The target was a bacterial S-adenosylmethionine decarboxylase: MVEAHGCAAASLADLARLEALFARLIEEMRLCAIAPVQWHQFPVTGGVTGLALLAESHLACHTFPEFGTLCLNLFCCRPRPVWDFETALRWGFGARRVSIRTVERPYA

The starting design was an 83-residue minibinder: GPYTLKLDTTKESLQRKESYGFAALKDGDEIVSSAAYVLKYVNGKPVVTVDKFADSDITKKMVKEAFAEKGVKNAKVTIVVQN

Backbone model:
Amino acid sequence: MVEAHGCAAASLADLARLEALFARLIEEMRLCAIAPVQWHQFPVTGGVTGLALLAESHLACHTFPEFGTLCLNLFCCRPRPVWDFETALRWGFGARRVSIRTVERPYA
Amino acid sequence: GPYTLKLDTTKESLQRKESYGFAALKDGDEIVSSAAYVLKYVNGKPVVTVDKFADSDITKKMVKEAFAEKGVKNAKVTIVVQN
């Protein structure tokens, strides 16, 4: 679970930035998308939801321009390399604070 | 002080046929503007498209120099403006 706060509202309504974020994540964490990423932008807030179906997992996000918040979830069946979410979210979205929570699955 | 432009990317990413990342315009340590970019090679030549930066010769030059610093020389820079 990744949460970014204090983001620039315009960046959170920018589909191209979210597409770039997903493309980097999929490539650099060696994930395998099995379909095009599904995107929906909400007409009132400009918030964006994104869902990537992966060969072994999924990647999802939702942005809240009205609160300056980005939420991202990556579910993985296997351990993955640590990825520098803080730098990417600061540079891409103006995040002032990034929190990362990793939940391990003890029975997989 | 003078603005600098820096890239958030890796050497491995920049060597691919298609590379995605972020460019940040900085005033000291402060990011004052940022954009997503796509690097593609067209006929062996690097072509960089940057979304929603100010479309100016100065900005194009700064982007070109930032990529040259990372080893991607003589990139053709196109800026897509926000409507």
């Amino acid at each position: 679970m990744v949460e970014a706060h204090g983001c620039a509202a315009a960046s959170l309504a920018d589909l191209a930035r979210l597409e770039a974020l997903f493309a980097r994540l999929i490539e650099e964490m060696r994930l395998c998308a099995i379909a095009p990423v599904q995107w929906h932008q909400f007409p009132v807030t400009g918030g964006v939801t994104g869902l990537a179906l992966l060969a072994e997992s999924h990647l999802a996000c939702h942005t809240f321009p009205e609160f300056g918040t980005l939420c991202l979830n990556l579910f993985c069946c296997r351990p993955r390399p640590v990825w520098d979410f803080e730098t990417a979210l600061r540079w891409g979205f103006g995040a002032r604070r990034v929190s990362i929570r990793t939940v391990e699955r003890p029975y997989a | 002080g003078p603005y600098t432009l820096k890239l958030d990317t890796t050497k491995e990413s920049l060597q691919r046929k298609e590379s995605y990342g972020f460019a940040a315009l900085k005033d000291g340590d402060e990011i004052v503007s940022s954009a997503a970019y796509v690097l593609k090679y067209v006929n062996g030549k690097p072509v960089v498209t940057v979304d929603k930066f100010a479309d100016s010769d100065i900005t194009k030059k700064m982007v070109k120099e930032a990529f040259a610093e990372k080893g991607v020389k003589n990139a053709k820079v196109t800026i897509v403006v926000q409507n």

Let's begin with the site. It was mostly helical, with the target's A10 and S11, a stretch from A16 to E28 that mixed small hydrophobic and charged residues, and a patch around W91. The target's D14 sat in a loop. The binder laid its strands across this surface, and its loops reached the charged edges.

Every structure and binding outcome here was computed, and none was measured. Each step edited the best design so far, which I'll call the parent.

## Step 1: S34E

The binder's S34, on strand 3, hydrogen-bonded to the target's R17 and to the backbone of its W91. S34E was predicted to be harmful. No reliable pose emerged, so I can only infer why: glutamate might suit a nearby arginine, but it was probably too long for serine's close-range bonds.

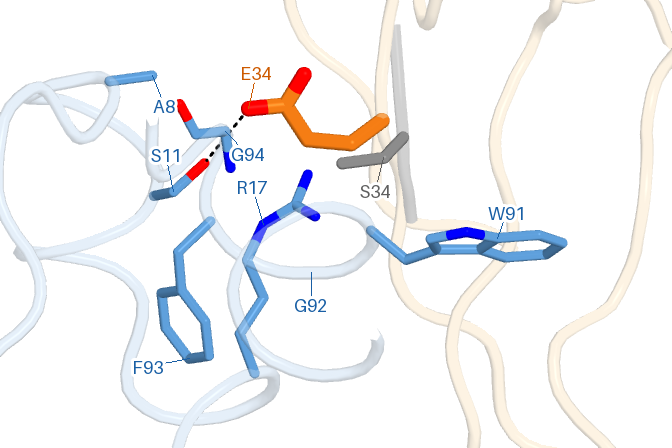
S34E near the target's R17 and W91, with the old side chain gray, the new one orange and target residues blue. Each close-up shows one of several predicted models, with close polar atoms joined by dashes; the description keeps to bonds found in a majority of the models.

## Step 2: A24G+A36G+D51L

The binder's A24 rested on the target's W91, its A36 rested on R17, and its D51 lay near the like-charged D14. Together, these edits were predicted to be harmful, and the binder found no convincing placement. Glycines remove packing and can loosen strands, but I couldn't single out any one edit.

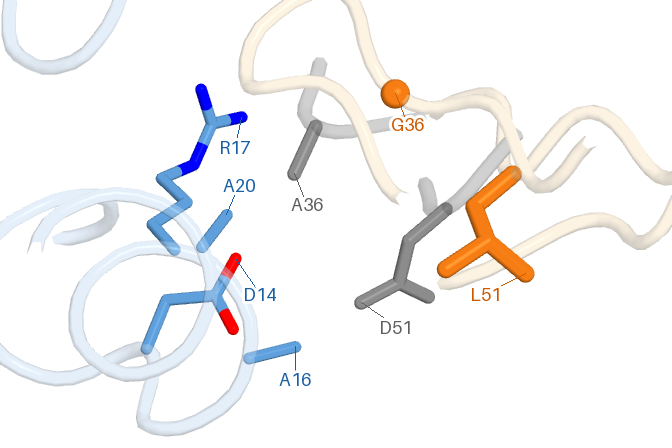
A36G+D51L overlaid on the parent's pose, beside the target's D14, A16 and R17.

## Step 3: A24M

Next came A24M alone, replacing the strand 2 alanine that touched the target's W91. The prediction was that it was harmful, again with no trustworthy pose. There may have been little room between strand and tryptophan for a long side chain.

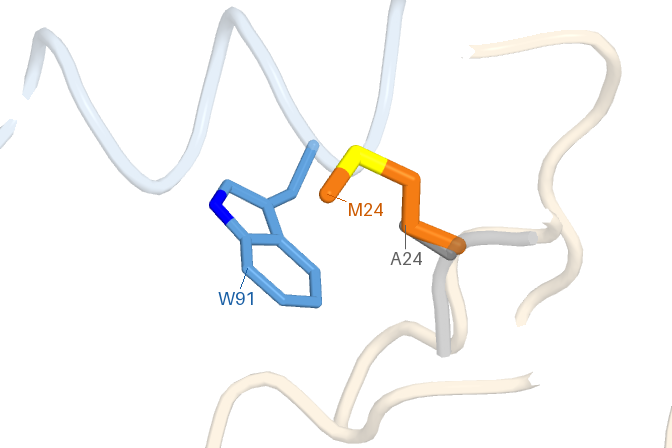
A24M beside the target's W91.

## Step 4: L7I

The binder's L7, on strand 1, only grazed the target's W91. L7I was predicted to be harmless, and the parent stayed. Isoleucine grazed W91 too, as you might expect from a similar side chain at the margin.

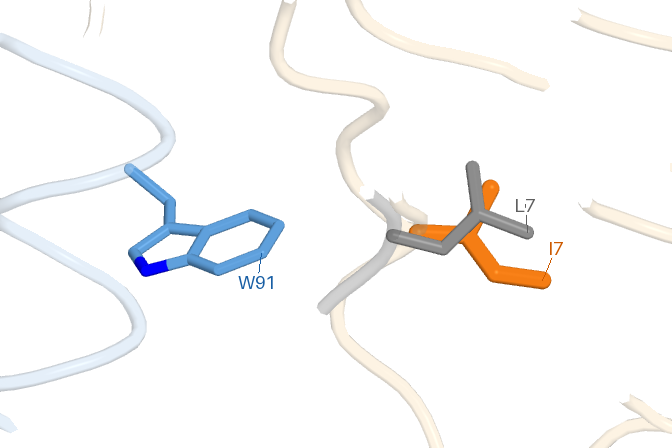
L7I near the target's W91.

## Step 5: T9R+E18Y

Both of these binder positions were in loops: T9 had no consistent target contact, and E18 brushed the target's E27. The pair was predicted to be very helpful and became the parent.

The new R9 formed a salt bridge with the target's E28, despite lying near the positive R24, while Y18 made no lasting contact. Elsewhere, the binder's F53 met the target's A10, its D51 met A16, and its K52 lost D14. The new bridge was a plausible reason, though this step didn't separate the edits.

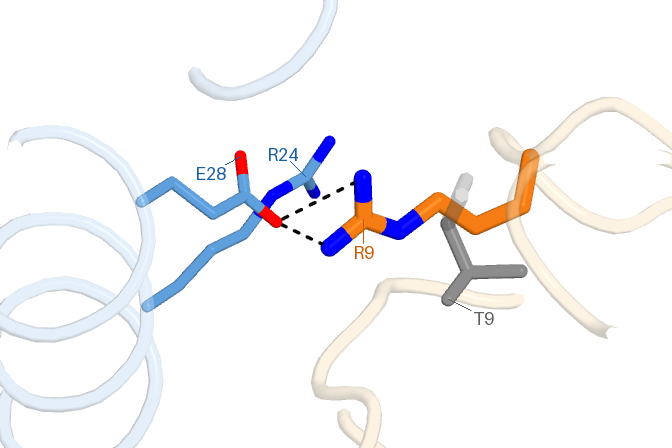
T9R with the target's R24 and E28.

## Step 6: Y20K

In this parent, the binder's Y20 on strand 2 lay against the target's A23 and R24. Y20K was predicted to be helpful, so it was carried forward. The lysine packed along the target's E19, A20 and A23 and formed a salt bridge with E19. Its carbon chain apparently covered the alanines while its tip supplied a complementary charge.

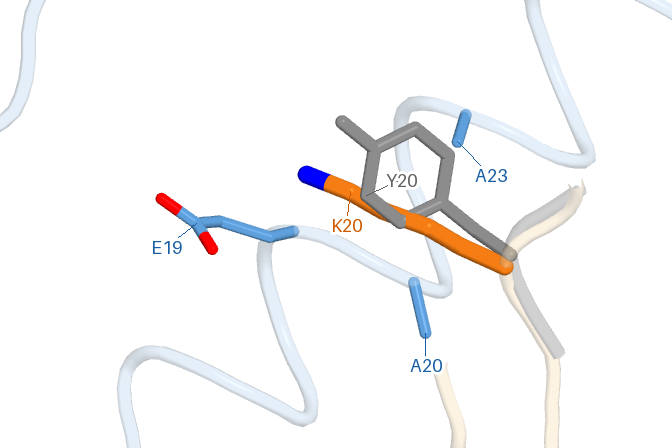
Y20K with the target's E19, A20 and A23, the old binder overlaid on the new pose.

## Step 7: G21E+F53W+Q82L

The binder's loop residue F53 packed against the target's A10, S11 and R17. Its G21 skimmed the target's A20 and R24, and its Q82 skimmed D14. This trio was predicted to be very harmful, leaving no dependable pose. Crowding by glutamate or tryptophan was possible, but the cause remained open.

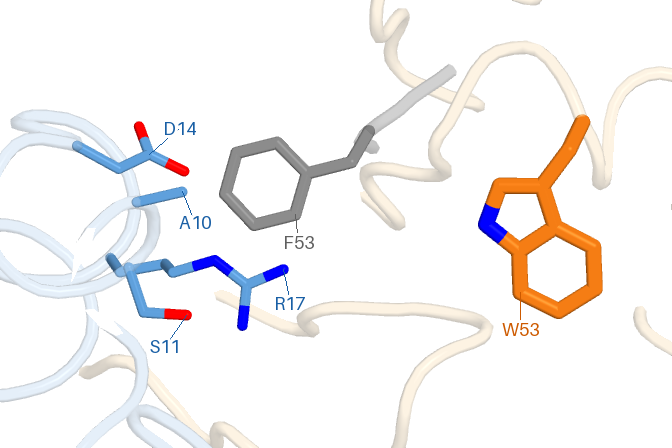
F53W overlaid on the parent's pose, among the target's A10, S11, D14 and R17.

## Step 8: F22V

Now to the binder's F22, on strand 2, nestled among the target's R17, A20, L21, W91 and G92. For F22V, the predicted effect was severely harmful. The complex could not be placed with confidence. Valine is hydrophobic too, but it was probably too short to fill that pocket.

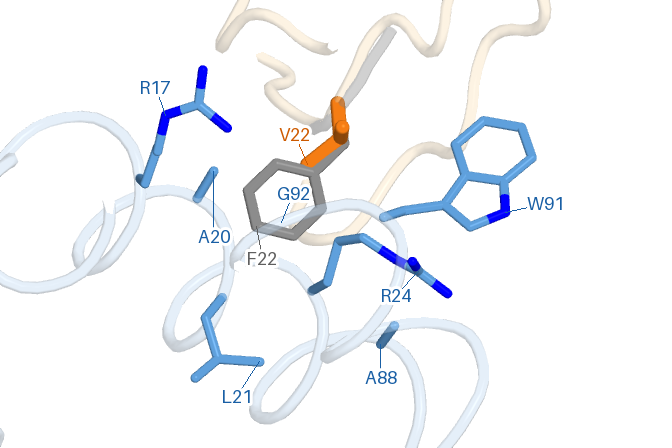
F22V overlaid on the parent's pose, among the target's R17, A20, L21, W91 and G92.

## Step 9: F22Y

F22Y added a hydroxyl to that same binder ring between the target's L21 and W91. It was predicted to be very harmful. Yet tyrosine kept the packing partners and added hydrogen bonds to the backbone of the target's R17 and L21. The contacts alone didn't explain the loss; perhaps burying a polar group cost more than those bonds repaid.

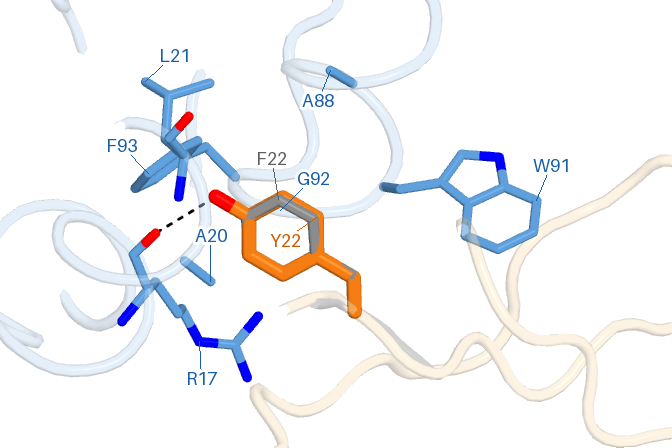
F22Y among the target's R17, A20, L21, W91 and G92.

## Step 10: L7F+F53L

The binder's L7 lay at the fringe of the target's W91, while its F53 covered A10, S11 and R17. Predictions made this combination strongly harmful. F7 still only grazed W91, and L53 kept the target's A10 but lost S11 and R17. That reduced coverage was a likely contributor, although F7 could also have disturbed the binder's fold.

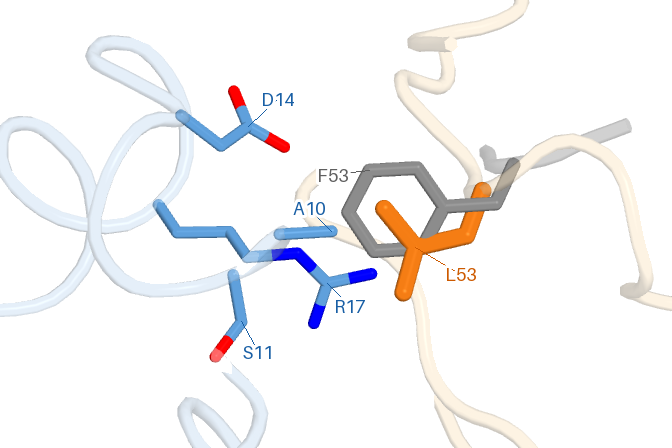
F53L with the target's A10, S11, D14 and R17.

## Step 11: K20Q+A35K

The binder's K20 bridged to the target's E19 and packed on A20 and A23; its A35, on strand 3, made glancing contact with R17. The pair was predicted to be very harmful and gave no credible pose. Glutamine could not keep the salt bridge, and lysine might have been repelled by the target's R17. Either could have mattered.

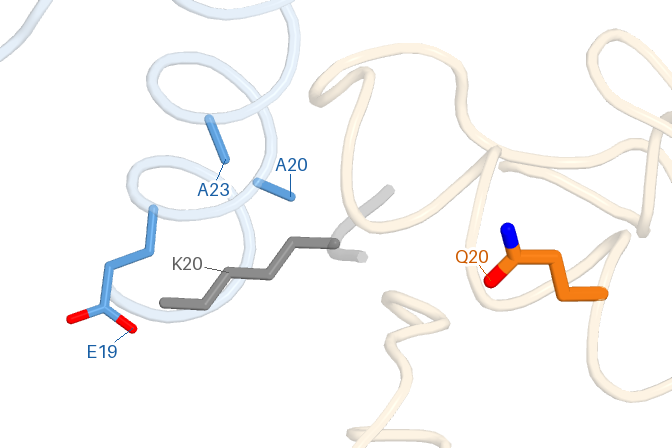
K20Q overlaid on the parent's pose, beside the target's E19, A20 and A23.

## Step 12: D51Y

On strand 4, the binder's D51 touched the target's A16 and sat close to the negative D14. D51Y was predicted to be helpful and gave us a new parent. Tyrosine kept the A16 contact, and the binder's Q82 gained a hydrogen bond to D14. Relief of charge repulsion was the likely benefit.

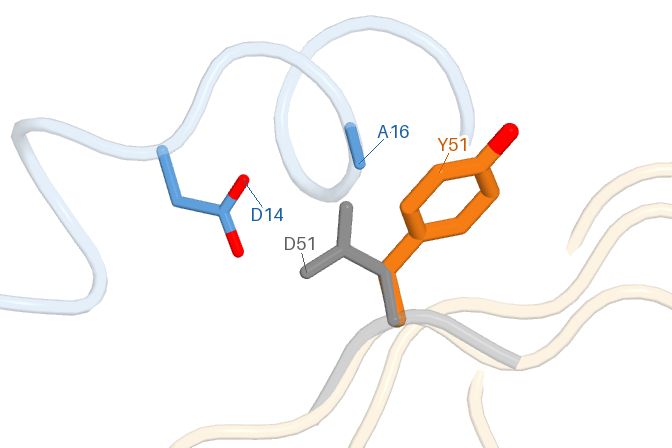
D51Y beside the target's D14 and A16.

## Step 13: R9N

By now, the binder's R9 packed against the target's R24 and formed salt bridges with E27 and E28. R9N was predicted to be harmful. The shorter, neutral asparagine hardly reached the target's R24 and E28. This single edit supported the idea that arginine's length and charge mattered here.

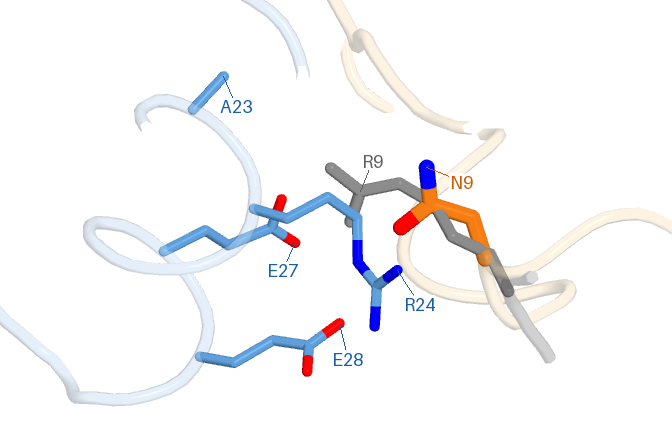
R9N with the target's R24, E27 and E28.

## Step 14: T10S+Y18E+Q82T

The binder's T10 and Y18 had no stable target contacts, while its Q82 hydrogen-bonded to the target's D14. These loop edits were predicted to be helpful as a set, and all were kept, returning position 18 to glutamate. S10 and E18 made no regular contact, and T82 merely brushed D14. The contacts didn't account for the gain.

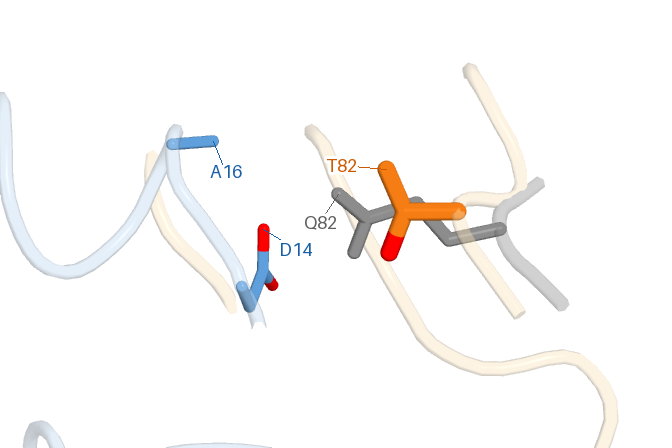
Q82T near the target's D14 and A16.

## Step 15: F22K+A36I

The binder's F22 filled the pocket by the target's L21 and W91, and its A36 lay against A16 and R17. Changing both was predicted to be severely harmful, with no reliable pose. Lysine would have brought charge into a largely nonpolar pocket, and isoleucine may have crowded the target's helix. Their effects couldn't be separated.

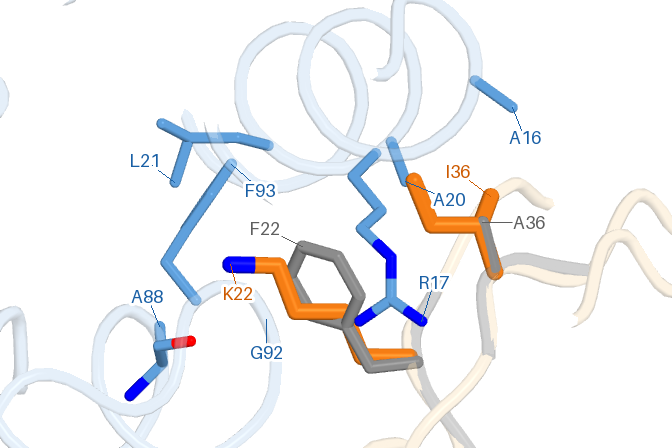
F22K+A36I overlaid on the parent's pose, near the target's A16, R17, A20 and L21.

## Step 16: F22M

F22M replaced the binder's ring among the target's R17, A20, L21, W91 and G92. It was predicted to be harmless, with no clear gain, so phenylalanine stayed. Methionine lost L21 but kept the other partners, and the binder's R16 replaced its K17 in bridging to the target's E27. A long, nonpolar side chain seemed sufficient, even without a ring.

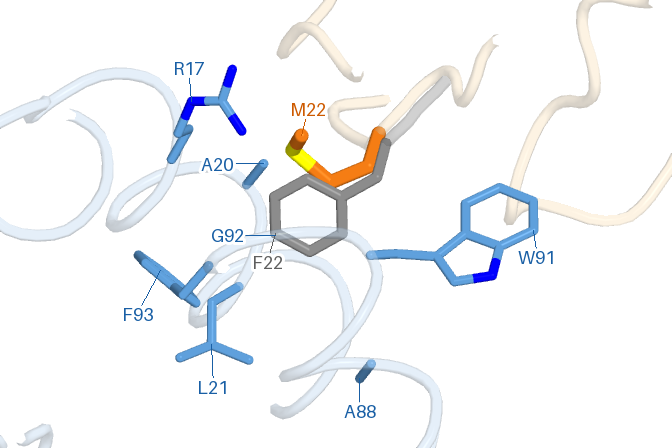
F22M among the target's R17, A20, L21, W91 and G92.

## The resulting design

The best design came from step 14 and differed from the start by T9R+T10S+Y20K+D51Y+Q82T. It was predicted to bind far better, with a confidently modelled interface.

Its sequence was: GPYTLKLDRSKESLQRKESKGFAALKDGDEIVSSAAYVLKYVNGKPVVTVYKFADSDITKKMVKEAFAEKGVKNAKVTIVVTN

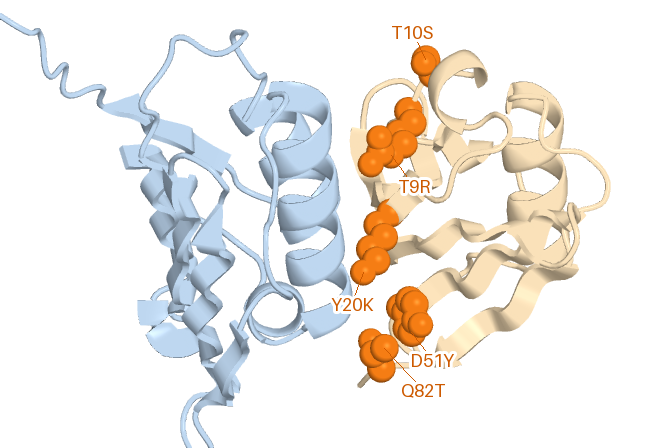
The final complex, with the target pale blue, the binder pale orange and side chains differing from the start as orange spheres.

So what did this target want? At the centre, the predictions favored a large, nonpolar side chain at binder position 22, phenylalanine or methionine, in the pocket by the target's L21 and W91. Shorter or more polar replacements were ones to avoid. Nearby, they favored keeping the binder's A24 small against W91, and its S34 short and able to hydrogen-bond to R17 and W91. The binder's A36 and F53 also packed on the target, though they were only tested in combinations.

Around the rim, the predictions favored long, positive side chains: the binder's R9 for the target's E27 and E28, and its K20 for E19. At binder position 51, they favored neutral tyrosine on the target's A16 over a negative charge facing D14.